# Fitting a minibinder to translation initiation factor 6

The surface we are covering belongs to archaeal translation initiation factor 6. It is a patchwork of helices and loops, with aromatic and aliphatic side chains set among polar and positively charged ones. Our 93-residue minibinder lays two helices and their connecting loop across it.

Here is the target: MNLNKIPYIGIFALATDDYLIVPQRFGKIPKKQILGTMDVKIVPSEISQSPLIGILSAGNKSGLVVPDLIESGEKELEEKLSIRVARVPGKYTALGNQVLANDNGAIVSPNLPDKAVKIVEKTLNVQAERGTIAGLKSVGSAGVATNKGVLLHPDASKEELGKVEEALGVQGDIGTALGGVKYVGACMVANSLGVLTGESTTGPELGRIESSLGFV

And here is the starting binder: SRMEELLELLIEAQDDPELQNIVAKVIEVVSDIAEEDTSDEEIREELLAQLRKLQSKAEKFLEEVDEDEKFVRRVARRLLDQIKAVLAELEAQ

Predicted starting complex, target first:
């Protein structure tokens, strides 16, 4: 499926096993298809008055981290989702690109200062470890993680994959989406029950996605 | 595609938060263009105004960044090229 006629679902949305945050400004969403794929509470919102929810935020069942930019709806999200929402201070605002997390752990960009890492750890109730994927500091764009598995950028090393698997407590593999796009975290959202990816994702790619994320 | 190129620029800007923020705003406007009825003159003029402000920010970034930062400058020029292309497409309507 595409959101807002754009196949890069992971730019605009954030999924966990409990919730899916989608942009408030996206008026028409295929709710029946989403609920058939993921069993989640669908929450329309915006982060820092932006539809770039997947780029700007990172979350799991325990909490959500957002940039400390414009005050925008964080308390409403806390109430709707029954989670902690924390604003992370500093100049690095694309937190969704800088954090790859599930309910068991997190890999974070080497660029995040210690204060930001501590907020991520406290808010998501995990230990975080600095690392790269395919040499990229944007680990959240280079990977997608669930509580069942992980899919990484195809140029990820065996050492990088092993570190991610250990930190997140899952197994995984490498792959692409959308006909060869390597930034798999930008291409999809996923949880333990399913994956939403753009319409141009091929059959072989979908097979790799499903095996890596533990659906088959 | 344009969104894939912008995503690449966002990732390449990972060490420069100011440039990263400009790229993110361009992604936001390109997303709005896909959603909006750009044949509506008021909508189109608002999108054009946002793009022109982003063009000015990218140009100012290039003026202020150290000449020795060749990689960052190359990313900013590619971003500026993308902004100009979107402006041209939208103005041609």
């Amino acid at each position: 499926m595409n959101l807002n006629k754009i196949p890069y679902i992971g730019i605009f949305a954030l999924a966990t096993d409990d919730y899916l945050i989608v942009p408030q400004r996206f008026g028409k969403i295929p709710k029946k298809q989403i609920l058939g794929t993921m069993d989640v509470k669908i929450v329309p919102s915006e982060i820092s008055q932006s539809p770039l929810i997947g780029i700007l935020s990172a979350g799991n069942k325990s909490g959500l981290v957002v940039p400390d930019l414009i005050e925008s709806g964080e308390k409403e999200l806390e109430e709707k989702l029954s989670i902690r929402v924390a604003r992370v201070p500093g100049k690095y605002t694309a937190l969704g690109n800088q954090v790859l997390a599930n309910d068991n752990g997190a890999i974070v960009s080497p660029n995040l200062p210690d204060k930001a890492v501590k907020i991520v750890e406290k808010t998501l109730n995990v230990q975080a470890e600095r690392g790269t994927i395919a040499g990229l500091k944007s680990v959240g764009s280079a990977g997608v993680a669930t509580n069942k598995g992980v899919l990484l950028h195809p140029d990820a090393s065996k050492e990088e994959l092993g570190k991610v698997e250990e930190a997140l407590g899952v197994q995984g593999d490498i792959g692409t989406a959308l006909g060869g796009v390597k930034y798999v975290g930008a291409c999809m959202v996923a949880n333990s029950l399913g994956v939403l990816t753009g319409e141009s994702t091929t059959g072989p790619e979908l097979g790799r996605i499903e095996s890596s994320l533990g659906f088959v | 595609s344009r969104m894939e190129e912008l995503l690449e620029l966002l990732i390449e800007a990972q060490d420069d938060p100011e440039l990263q923020n400009i790229v993110a705003k361009v992604i936001e406007v390109v997303s709005d263009i896909a959603e909006e009825d750009t044949s509506d003159e008021e909508i189109r003029e608002e999108l054009l105004a946002q793009l022109r402000k982003l063009q000015s920010k990218a140009e100012k970034f290039l003026e202020e960044v150290d000449e020795d930062e060749k990689f960052v400058r190359r990313v900013a020029r590619r971003l500026l090229d993308q902004i100009k292309a979107v402006l041209a497409e939208l103005e041609a309507q």

The structures are computed rather than measured, so every effect on binding is a prediction too. Each variant is made from the best design so far, the current lead, and compared with it.

## The two helices

We begin with Glu28→Phe, and with it the predicted association seems to deteriorate. The glutamate, on the binder's second helix, forms a salt bridge with target Arg25 and rests against Ser50 and Pro51. Phenylalanine still touches Arg25 and Pro51 but cannot pair with the charge, which plausibly explains the loss. We keep the starting design.

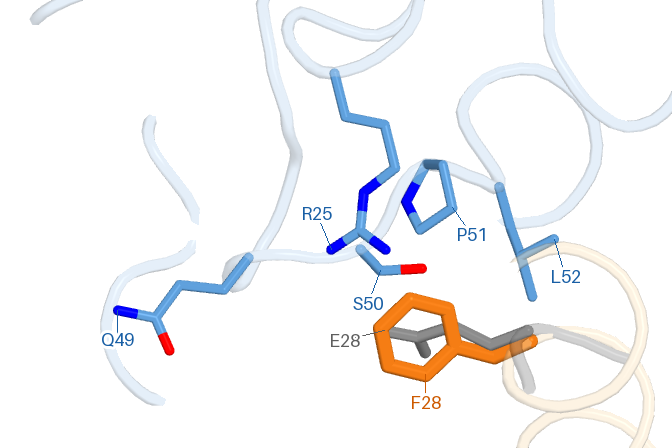
Glu28→Phe, with the old side chain in gray, the new one in orange, and target residues including Arg25, Ser50 and Pro51 in blue. Each close-up shows one of several predicted models, with close polar atoms joined by dashes; the text follows the consensus of the predictions, so the two can differ.

Next comes Glu8→Asp + Ile11→Leu + Asp15→Asn + Glu28→Asp, and the computed effect is strongly unfavorable for binding. In the current lead, binder Glu8 and Ile11 lie against target Tyr183, while binder Asp15 and Glu28 pair with target Lys137 and Arg25, respectively. The mutations look conservative, yet the variant cannot be placed reliably on the target, and we cannot single out a cause.

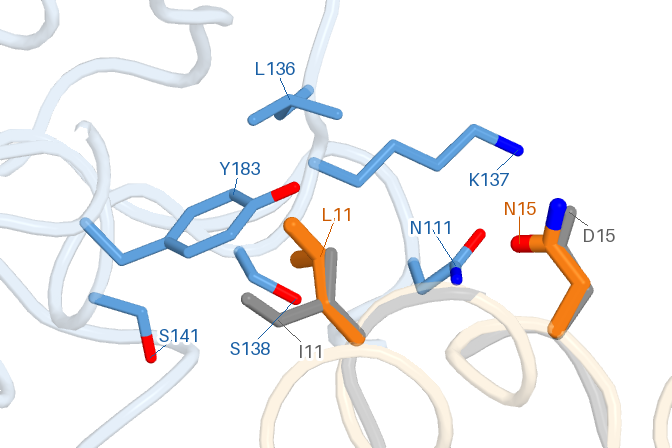
Ile11→Leu + Asp15→Asn, laid onto the earlier design's pose near target Asn111, Lys137, Ser141 and Tyr183.

Ser31→Leu probably leaves the binder holding on less tightly, according to the prediction. The serine sits against target Phe12. Leucine meets target Ile6 instead, while binder Ala34 loses Ile6 and binder Glu35 loses target Asn4. My reading is that extra bulk disturbs this end of the second helix, so serine stays.

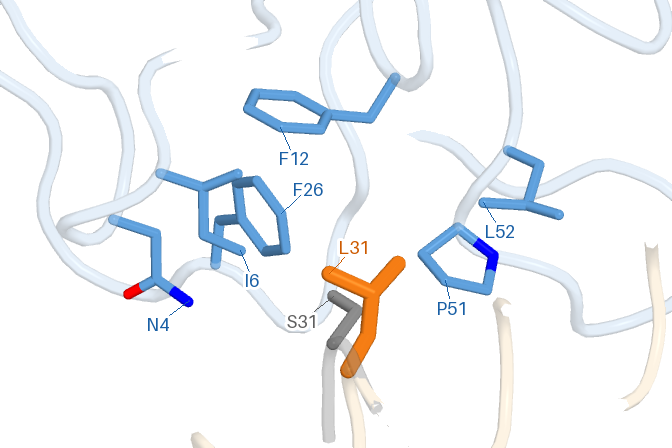
Ser31→Leu among target Asn4, Ile6, Phe12 and Phe26.

## The connecting loop and its flanks

After Gln14→Glu, predicted binding improves greatly. Both versions of this loop residue hydrogen-bond through their backbone to target Asn111, and also bond to Ser138 and the backbone of Lys137 and Ser138. Elsewhere, binder Ile11 gains contact with target Leu136, and binder Glu28 with target Leu52. The unchanged local contacts do not explain so large a gain, though a negative charge beside Lys137 may help. We carry Glu14 forward.

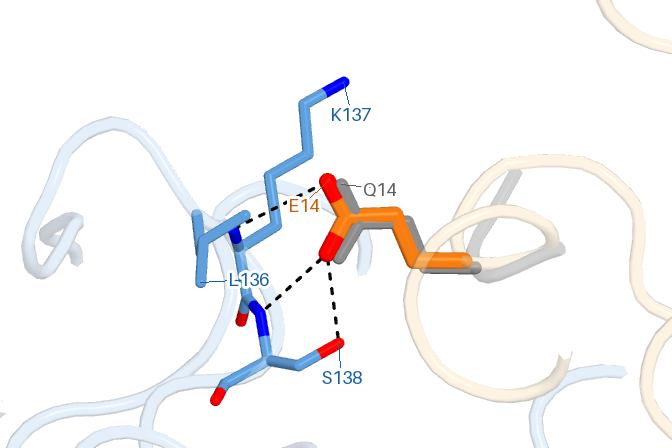
Gln14→Glu beside target Leu136, Lys137 and Ser138.

With Leu7→Met + Asp15→His + Asp32→Asn + Glu35→Ser, the modelled association seems to deteriorate sharply. In the current lead, binder Leu7 touches target Tyr8, Tyr183 and Ala186, and binder Glu35 touches target Asn4. The two aspartates form salt bridges with target Lys137 and Arg25. Removing those charges may be costly, but the variant has no dependable placement to inspect, and we set it aside.

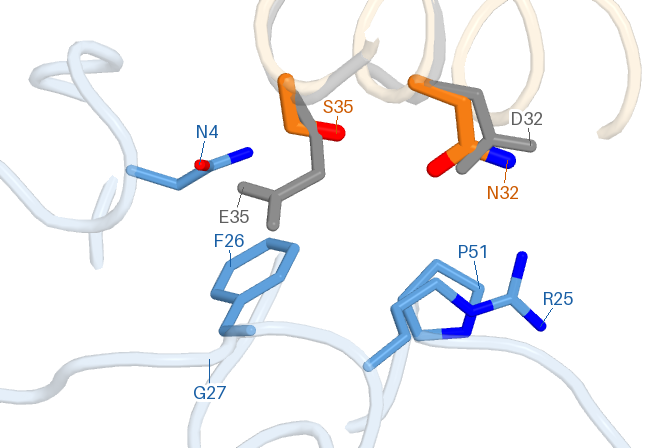
Glu35→Ser + Asp32→Asn, laid onto the earlier design's pose near target Asn4, Arg25 and Phe26.

Now take Asp15→Glu alone: the predicted effect on binding is strongly unfavorable. Glutamate preserves the hydrogen bond to target Asn111 and the salt bridge with Lys137. But look next door. Binder Glu14 loses its bonds to Asn111 and the Lys137 backbone, and binder Ile11 loses target Leu136. One extra methylene apparently shifts the loop, even with the charge conserved. Aspartate stays.

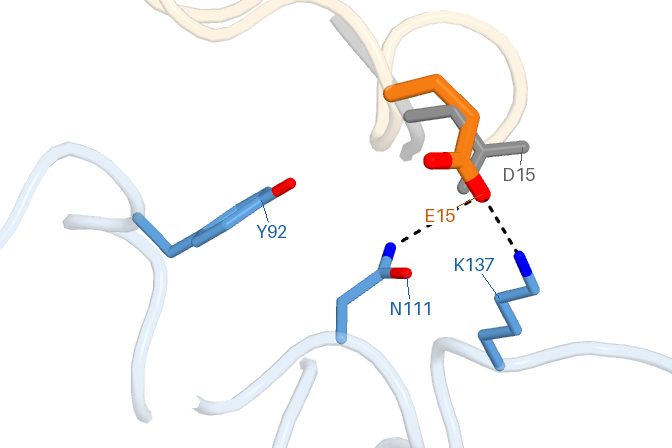
Asp15→Glu with target Tyr92, Asn111 and Lys137.

## The helical faces and the turn between them

Leu7→Tyr probably leaves the binder gripping more tightly in the modelled complex. On the first helix, leucine contacts target Tyr8, Tyr183 and Ala186. Tyrosine keeps the latter two, reaches the target's Ile11, Ile55 and Ser141, and hydrogen-bonds to Asn97 and Ser141. Binder Glu4 also gains contact with target Tyr8 and Val181. The site seems to suit a ring with a polar tip, and this variant becomes the current lead.

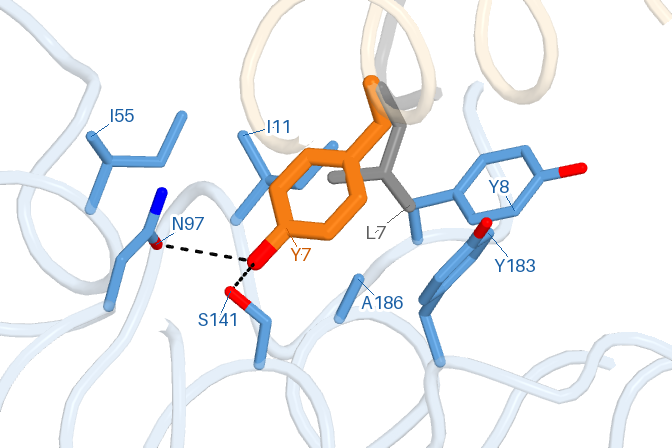
Leu7→Tyr among target Ile11, Ile55, Asn97, Ser141 and Tyr183.

After Ser1→Asp + Ala24→Met + Ser31→Thr + Ile33→Val, computed binding improves. Binder Asp1 keeps the hydrogen bond to target Tyr8 and now leans against it as well. Where alanine only grazes target Leu52, Met24 settles against Leu52, Ile55 and Ala94. Binder Thr31 adds target Phe26 to the Phe12 contact, while position 33 makes no lasting contact either way. Binder Glu4 loses target Val181, and binder Ala34 loses target Ile6. Fuller nonpolar packing could explain the gain, but no mutation is isolated. All four go forward.

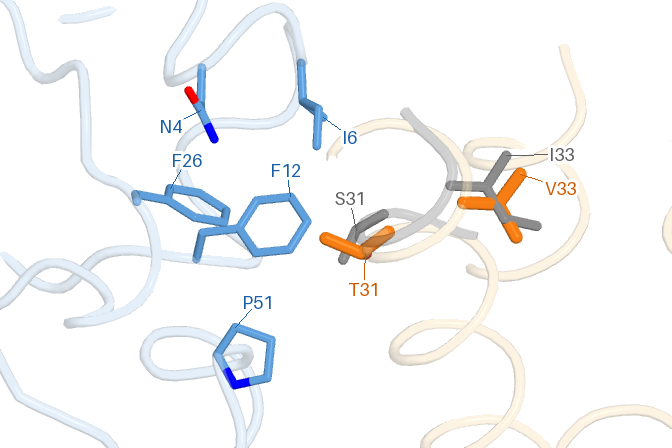
Ser31→Thr + Ile33→Val, shown with target Ile6, Phe12 and Phe26.

With Asp15→Ile + Pro17→Asn + Met24→Val + Thr31→Phe, the predicted association seems to deteriorate badly. Isoleucine gives up the polar bonds to target Asn111 and Lys137, and valine only brushes the patch that methionine covers. Asparagine retains proline's contacts with target Lys91 and Tyr92, and phenylalanine adds target Ile6 and Pro51. Binder Glu14 trades its bond to the Lys137 backbone for one to target Ser109. The losses presumably outweigh the additions, though we cannot apportion blame. The current lead stands.

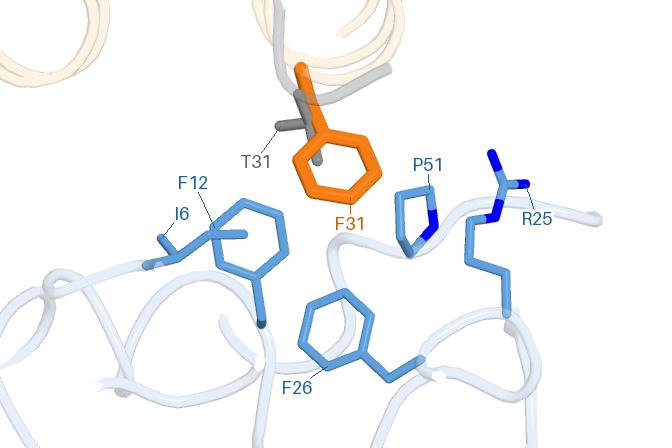
Thr31→Phe among target Ile6, Phe12, Phe26 and Pro51.

## Along the second helix

For Ile27→Met, the computed effect on binding is about neutral. Isoleucine touches target Leu52, and methionine also reaches the target's Ile11 and Ile55. Binder Glu4 gains a hydrogen bond to target Tyr8, while binder Glu35 loses target Phe26. Wider contact brings no clear benefit here, so isoleucine stays.

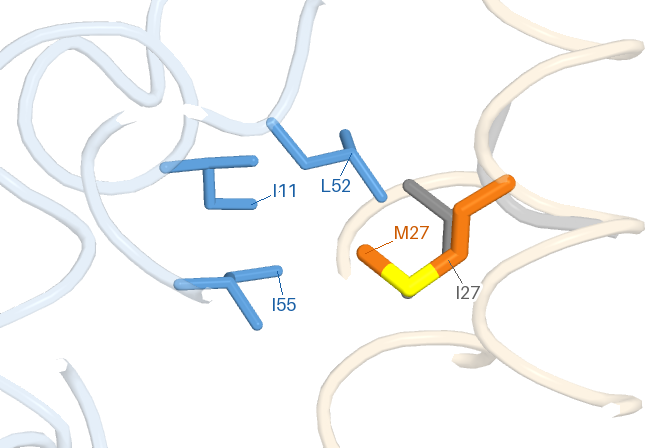
Ile27→Met beside target Ile11, Leu52 and Ile55.

Glu35→Val is expected to leave the binder holding about as tightly. Glutamate hydrogen-bonds to target Asn4 and lies against Asn4 and Phe26, whereas valine merely touches Asn4. Perhaps water competes for that hydrogen bond, making it worth little. We retain glutamate.

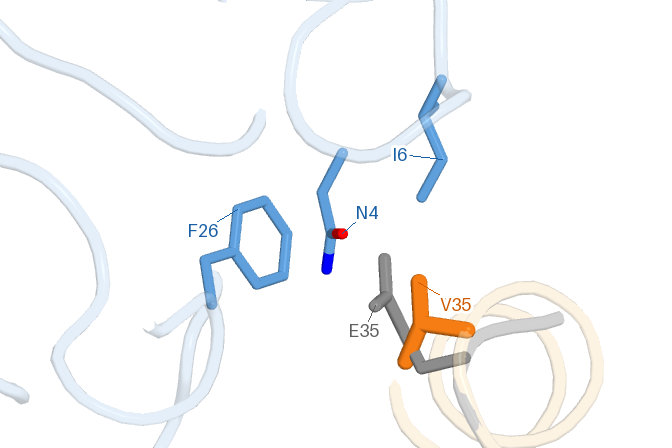
Glu35→Val near target Asn4, Ile6 and Phe26.

## Around the first helix and the turn

After Tyr7→Arg, predicted binding deteriorates steeply. Arginine touches target Tyr8, Ile11, Tyr183 and Ala186, but loses Ile55 and the hydrogen bonds to Asn97 and Ser141. Binder Asp1 also lets go of target Tyr8, and binder Met3 of target Ile11. A flexible, charged side chain seems a poor substitute in this largely nonpolar site. Tyrosine stays.

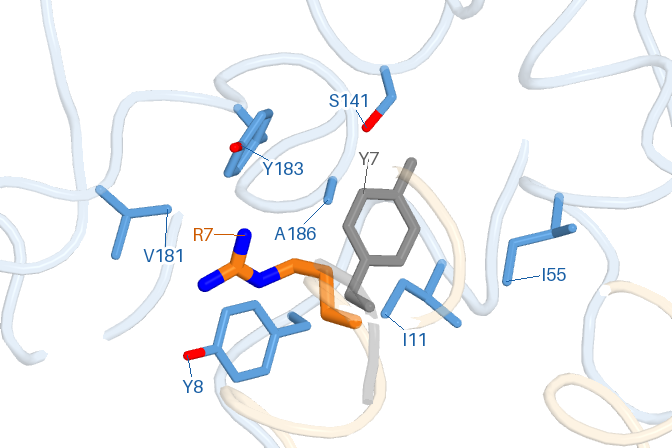
Tyr7→Arg among target Tyr8, Ile11, Ile55, Ser141 and Tyr183.

With Pro17→Val, the computed association seems to fall off sharply. Proline sits at the start of the second helix, against target Lys91 and Tyr92. The valine variant finds no trustworthy position, so we have no new contacts to compare. Proline's ring may help hold the turn in shape, and we keep it.

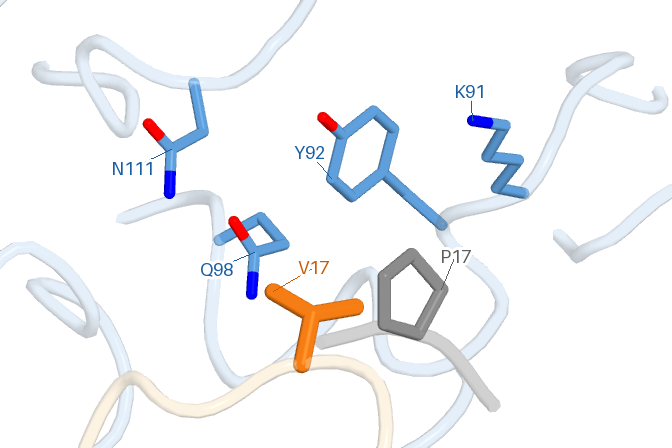
Pro17→Val, shown with target Lys91, Tyr92, Gln98 and Asn111.

For Asp15→Thr, the predicted effect is unfavorable for binding. Threonine only skims target Tyr92 and Asn111, without aspartate's hydrogen bond to Asn111 or salt bridge to Lys137. Binder Ile11 loses target Leu136, and binder Asn21 its bond to target Thr93. Recall that glutamate fares poorly too, so both charge and length probably matter. Aspartate remains.

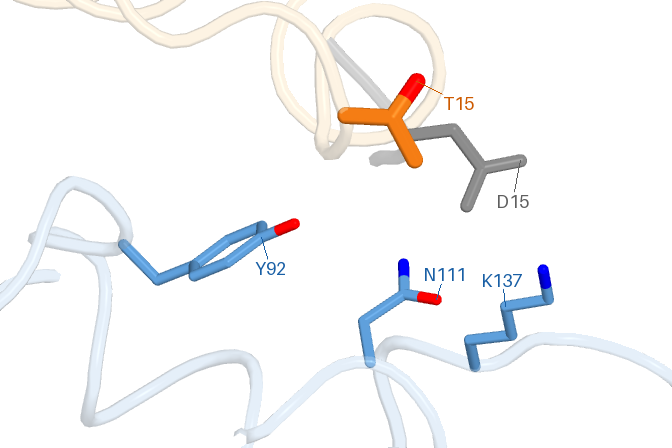
Asp15→Thr beside target Tyr92, Asn111 and Lys137.

Ile11→Val on the binder probably leaves the modelled grip about as tight. Valine keeps target Leu136 and Tyr183 but no longer reaches Ser138 or Ser141, suggesting that touching those serines adds little from this position. The current lead is unchanged.

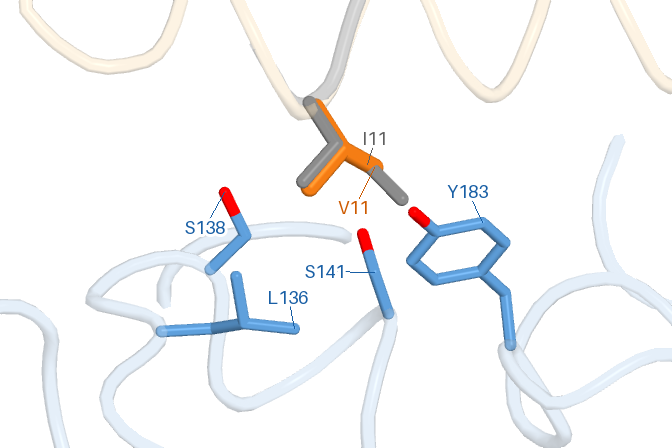
Ile11→Val with target Leu136, Ser138, Ser141 and Tyr183.

## The whole interface

The best design overall carries Ser1→Asp + Leu7→Tyr + Gln14→Glu + Ala24→Met + Ser31→Thr + Ile33→Val. It is predicted to bind far better than the starting binder, with a confidently modelled interface.

Here is its sequence: DRMEELYELLIEAEDDPELQNIVMKVIEVVTDVAEEDTSDEEIREELLAQLRKLQSKAEKFLEEVDEDEKFVRRVARRLLDQIKAVLAELEAQ

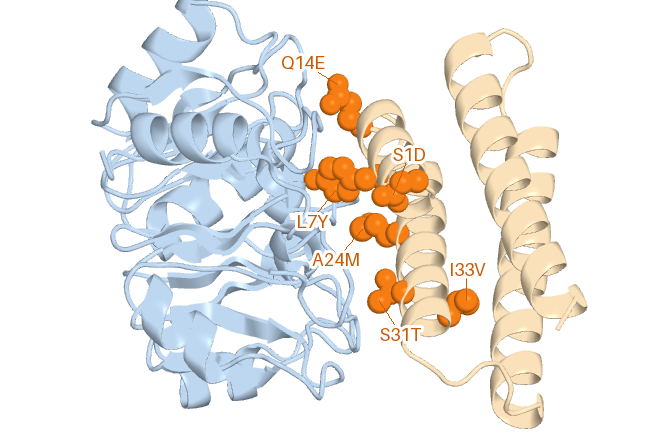
The final complex, with the target in pale blue, the binder in pale orange, and side chains that differ from the start as orange spheres.

So what does this target want? In the binder's loop, the predictions favor Glu14 and the shorter Asp15 facing target Asn111 and Lys137, with Pro17 just beyond. On the first helix, they favor tyrosine at position 7, combining nonpolar packing with hydrogen bonds to target Asn97 and Ser141. On the second, they prefer glutamate to phenylalanine at 28, while Met24 and Thr31 have support only as part of a group. Binder Asp32 pairs with target Arg25 but is never tested alone.

The predictions tolerate valine at binder positions 11 and 35, and methionine at 27. They argue against arginine at 7, lengthening or neutralizing Asp15, swapping Pro17 for valine, and putting a bulky side chain at 31.